The binder covers a patch of the ascorbate-specific PTS system EIIA component from Clostridia, where a helix bearing aliphatic and charged side chains meets aromatic strand residues and several loops.

Target sequence: MTRKLKLRCIMEFIKKHNIKTGVAAKDWREAIGKAGQVLLDEGSIEEEYVTQMIEAVQQLGPYIVIAPGIAFAHARPSDLVKKECLSMITLKHPVSFGAGENDPVYVVFAFGATDSTGHLEGLSEIIRFLEQEKNLEKLRAETDSETIYQLMNCK

The starting design, a helical minibinder of 67 residues: QVSKEELRKILRKIAKAIIKSGKKYSERVLKILIRLLINQEFPEAIEYSDEELYEIFKEEWEKLEKQ

Every structure and change in binding described here is computed, not measured.

## Mutant 1: L36Y

L36, in the binder's second helix, touches target Y63, I66, H74 and L123. L36Y is predicted to be unfavorable for binding, so the starting design stays. The tyrosine reaches target F72 but loses Y63, I66 and the backbone hydrogen bond to H74, suggesting that the ring shifts the helix.

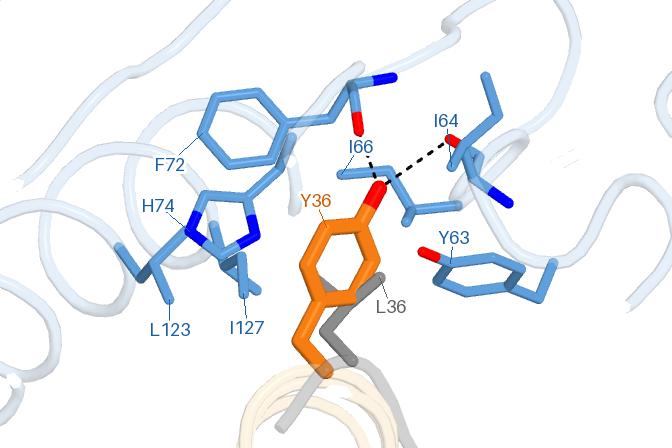
L36Y near target Y63, I66, F72 and H74, with the old side chain gray, the new one orange and target residues blue. Only one of the repeated predictions is pictured each time, with dashes for its possible hydrogen bonds; the description keeps to bonds found in a majority of the models.

## Mutant 2: S21L, N39T, Q40H, E51D

Binder S21 and E51 make no lasting contact, N39 touches target L60 and Y63, and Q40 hydrogen-bonds to target Y63 and the H74 backbone. For this binder, the set helps predicted binding and becomes the running best. L21 meets target E121, T39 hydrogen-bonds to target H74, and H40 settles among target H74, P77, F111 and A113; D51 stays out of contact. The added packing may explain the gain, but no substitution can be singled out.

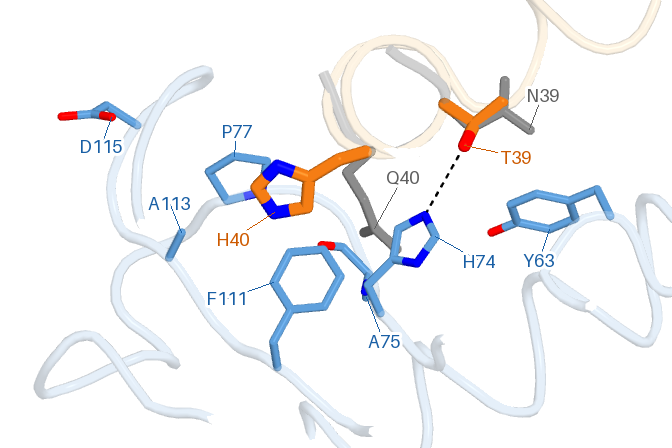
Q40H and N39T near target Y63, H74, P77 and F111, with the old binder laid onto the new pose.

## Mutant 3: L21I, K24Y

L21, in the first helix, touches target E121, and loop residue K24 hydrogen-bonds through its backbone to target R128. Against the running best, predicted binding is a tie, and the pair is dropped. I21 adds target L120, while Y24 keeps the backbone bond, which presumably needs no particular side chain.

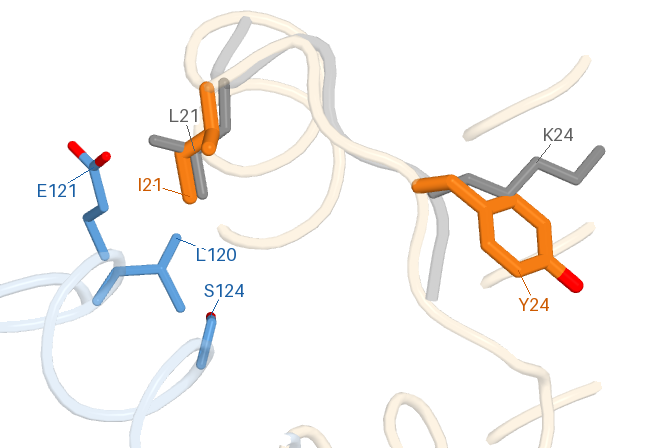
L21I and K24Y beside target L120, E121 and S124.

## Mutant 4: A17G

A17, in the first helix, only grazes target L120. What A17G does to modelled binding is improve it, so it is carried forward. Glycine is just as marginal against L120, and binder Y25 gains packing with target E125. The local contacts do not explain the improvement.

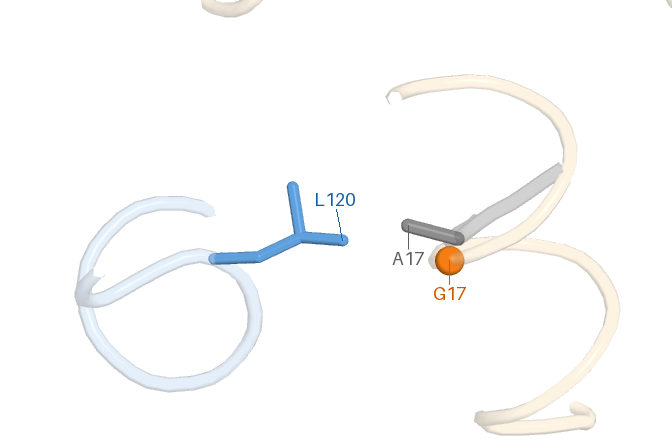
A17G beside target L120.

## Mutant 5: K13H, I46L

K13, in the first helix, hydrogen-bonds to target S116 and touches T117; I46, in the third, lies against target L60 and Y63. The pair is computed to be unfavorable for binding and is discarded. H13 disengages and L46 loses Y63, and either loss could be responsible.

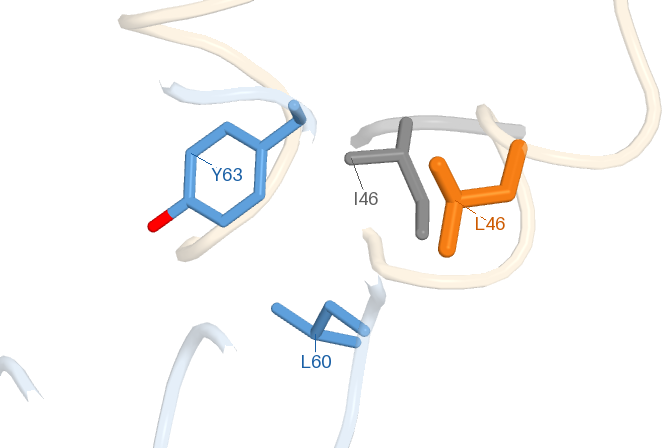
I46L beside target L60 and Y63.

## Mutant 6: P43A

P43, in the third helix, rests against target R76. For this binder, P43A is predicted to hinder binding severely, and proline stays. The mutant cannot be placed reliably on the target. Proline may both supply packing and hold the backbone where this helix begins.

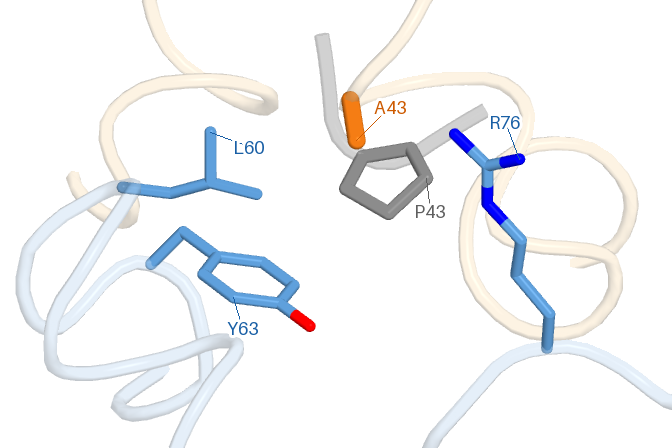
P43A near target L60, Y63 and R76.

## Mutant 7: L36W

Binder L36 now contacts target F72, F111 and L123. In predicted binding, the running best has a large advantage over L36W and is retained. Tryptophan adds target I66 and a hydrogen bond to H74, but binder L33 loses target L123. The indole probably crowds its neighbors, so extra contacts need not mean a better fit.

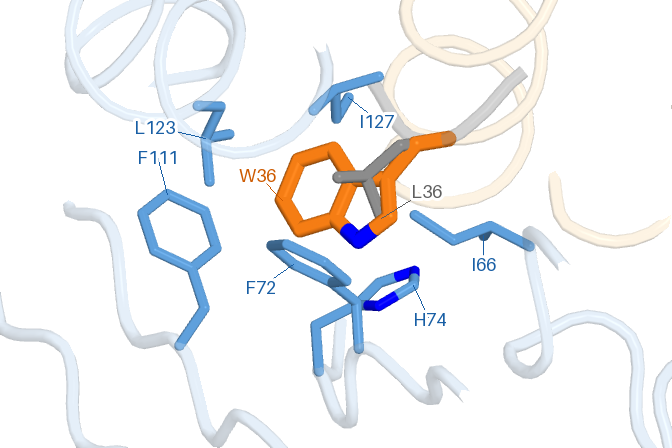
L36W among target I66, F72, H74, F111 and L123.

## Mutant 8: L36I

The same leucine, against target F72, F111 and L123, becomes isoleucine. The effect on modelled binding is to improve it, and I36 joins the running best. It keeps both phenylalanines and exchanges L123 for target I66 and I127. With volume unchanged, branching nearer the backbone seems to suit this hydrophobic pocket.

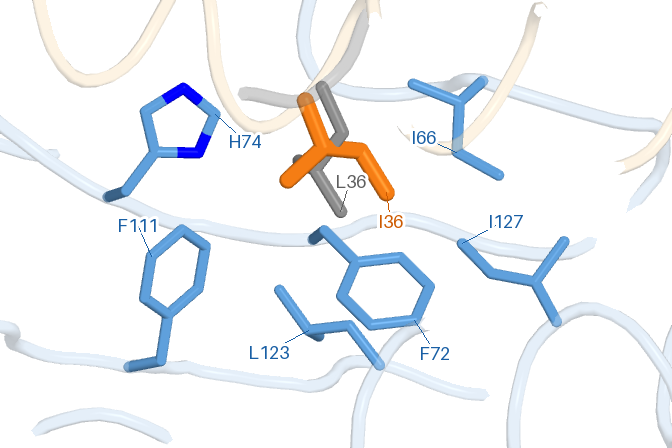
L36I among target I66, F72, F111 and I127.

## Mutant 9: R28S, L33M

In the second helix, R28 touches target E131, and L33 sits against target L120, L123, S124 and I127. The pair is predicted to be unfavorable for binding and is not kept. S28 hydrogen-bonds to E131, but M33 loses L123 and I127; a polar bond may be poor compensation for that packing.

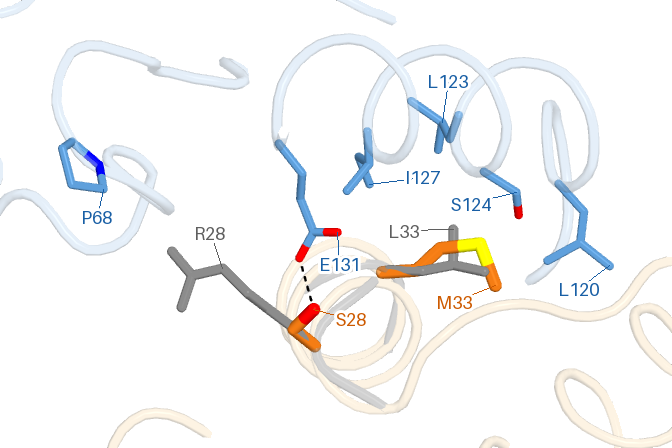
L33M and R28S along target L120, L123, I127 and E131.

## Mutant 10: I14T, I32Y, L33V, E41L

Binder I32 contacts target I66 and I127, and L33 spans the target helix from L120 to I127. I14 skims target T117 and L120, as E41 does target P77 and S116. For this binder, the set hinders computed binding and is dropped. Y32 adds target A67, L41 leans on P77 and T14 stays peripheral. The shorter V33 loses target L120 and L123, a plausible cause, though not isolated here.

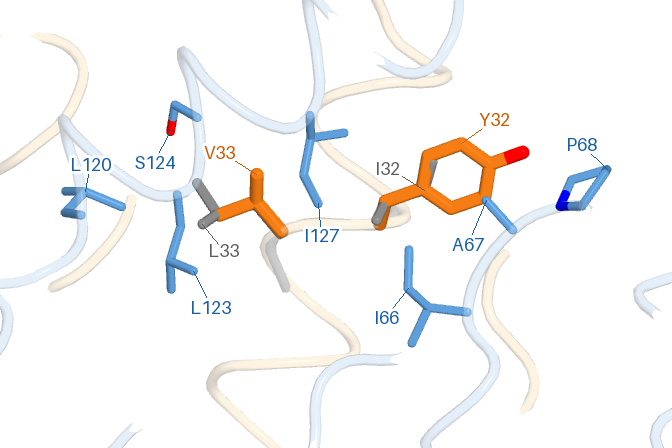
L33V and I32Y near target I66, A67, L123 and I127.

## Mutant 11: P43D

Aspartate replaces the binder proline lying against target R76. Predicted binding heavily favors the running best, which stands. No dependable bound arrangement emerges, although aspartate could in principle pair with arginine. As with alanine, the likely cost is losing proline's rigid ring.

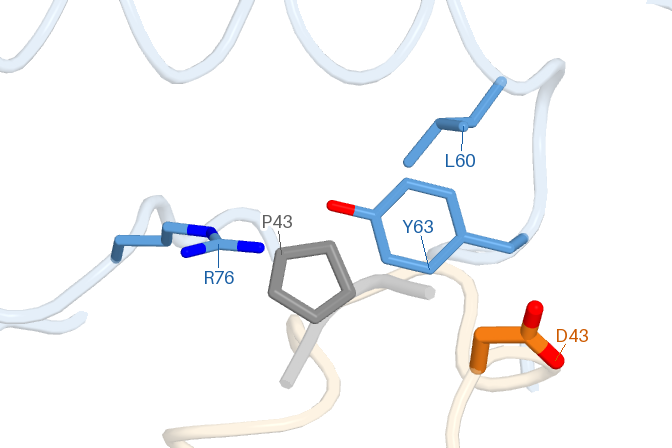
P43D laid onto the earlier design's pose, near target L60, Y63 and R76.

## Mutant 12: L21K, I36K

Binder L21 touches target E121, and I36 sits among target I66, F72, F111 and I127. What these lysines do to expected binding is reduce it sharply, and neither is kept. The complex is too uncertain to read contacts from. I suspect the charge in the hydrophobic pocket, though L21K may contribute.

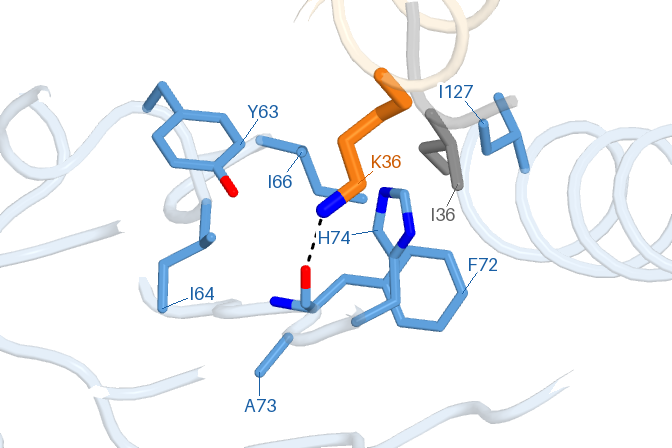
I36K near target Y63, I66, F72 and I127.

## Mutant 13: S26K, H40Y

Binder S26, in a loop, brushes target E131; H40, in the second helix, contacts target H74, P77, F111 and A113. The pair is modelled as unfavorable for binding and is set aside. K26 remains marginal, while Y40 gains hydrogen bonds to target Y49 and the A113 backbone. These contacts do not account for the decline.

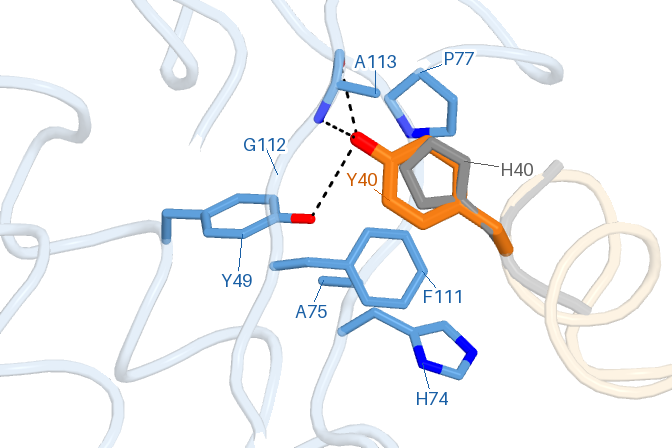
H40Y among target Y49, H74, P77, F111 and A113.

## Mutant 14: L33Y

Binder L33 lies against target L120, L123, S124 and I127. For this binder, L33Y greatly hinders predicted binding, so leucine remains. Tyrosine trades packing against L120 for a hydrogen bond to its backbone, and binder I10, I18 and H40 also lose contacts. The ring may be wedging the surfaces apart.

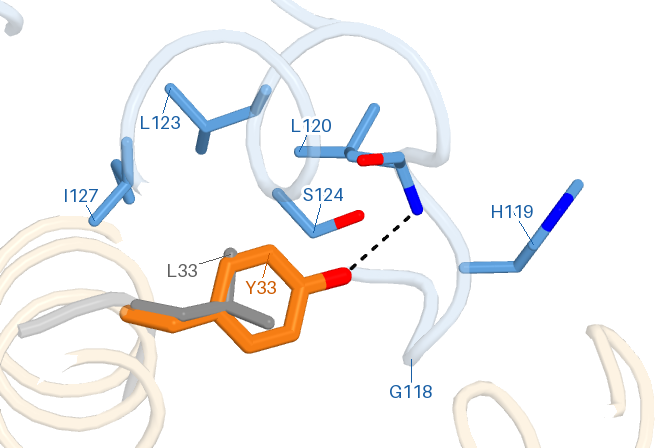
L33Y against target L120, L123, S124 and I127.

## Mutant 15: L33M

The same leucine, spanning target L120 to I127, now becomes methionine on its own. The advantage in computed binding goes to the running best, which is unchanged. M33 loses target L120, suggesting that a flexible, unbranched chain fills this site less well.

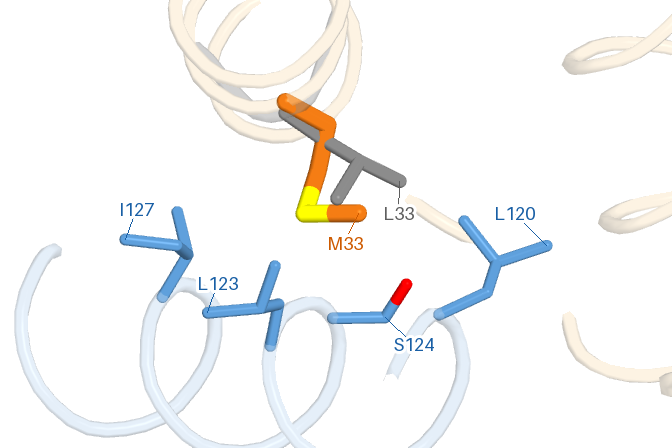
L33M against target L120, L123, S124 and I127.

## Mutant 16: H40F

Binder H40 nestles among target H74, P77, F111 and A113. The effect of H40F on predicted binding is to reduce it, and histidine stays. Phenylalanine keeps those partners and adds target A75, D115 and S116. Together with the tyrosine mutant, this suggests that a smaller, polar ring suits this partly polar site.

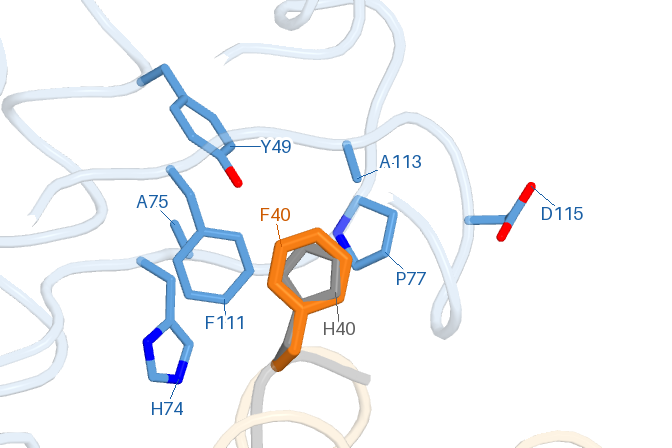
H40F among target H74, P77, F111, A113 and D115.

## Mutant 17: L7A, G17A, I36L, T39N

Binder L7 has no stable contact, G17 grazes target L120, I36 fills the hydrophobic pocket, and T39 touches target Y63 and hydrogen-bonds to H74. The set is predicted to be strongly unfavorable for binding and is discarded. A17 reaches target T117, but L36 loses target I127 and N39 the H74 bond. Undoing earlier gains probably adds up, and A7, still out of contact, might loosen the binder's fold.

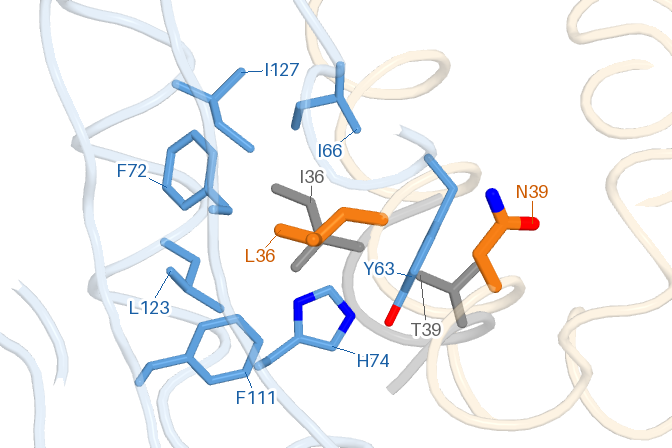
I36L and T39N near target Y63, F72, H74 and I127.

## Mutant 18: I18V, E41Q

I18, in the first helix, contacts target L120; E41, late in the second, skims target P77 and S116. For this binder, the pair helps modelled binding and is kept. V18 eases away from L120, and Q41 makes a backbone hydrogen bond to target R76. That bond, the lost charge or reduced crowding could each contribute.

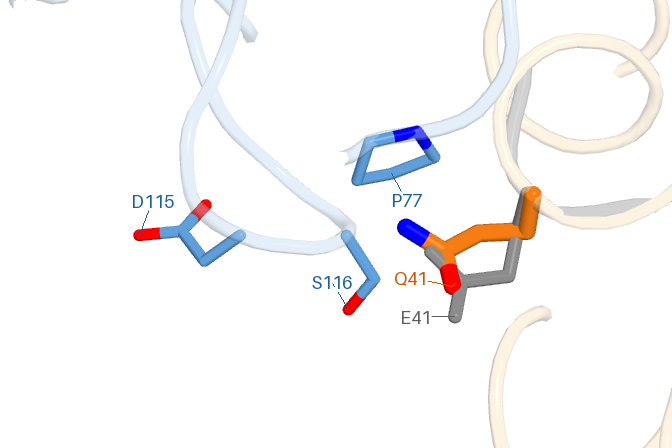
E41Q near target P77, D115 and S116.

## The resulting design

Mutant 18 is the overall best, with far better predicted binding than the start. It carries A17G, I18V, S21L, L36I, N39T, Q40H, E41Q and E51D.

Final sequence: QVSKEELRKILRKIAKGVIKLGKKYSERVLKILIRILITHQFPEAIEYSDDELYEIFKEEWEKLEKQ

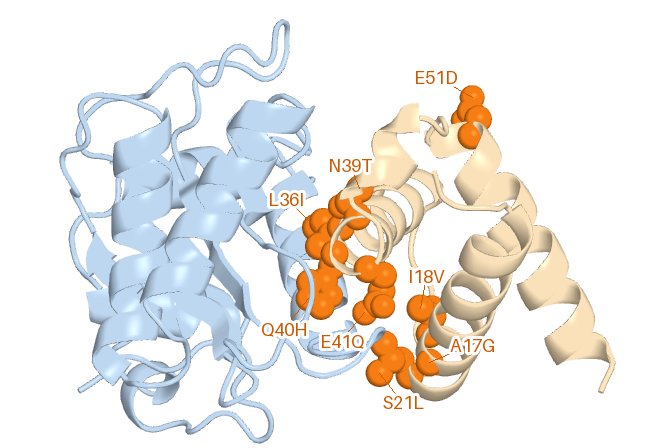
The final complex, target pale blue and binder pale orange, with side chains that differ from the start as orange spheres.

The predictions favor an aliphatic face on the binder's second helix: I32 against target I66 and I127, L33 across target L120, L123, S124 and I127, and I36 against target F72 and F111. Alongside, they favor binder T39 hydrogen-bonding to target H74, histidine at 40 beside target P77 and A113, and proline at 43 against target R76. Complementary charges line the rim, though none is tested alone: binder K23 pairs with target E121 and E125, binder R28 with target E131, and binder E44 with target R76.

The predictions disfavor aromatic rings at binder positions 33 and 36, methionine at 33, larger rings at 40, replacing P43 and, probably, a charge at 36. On this surface, side chains that fit tend to fare better than bulkier ones that touch more.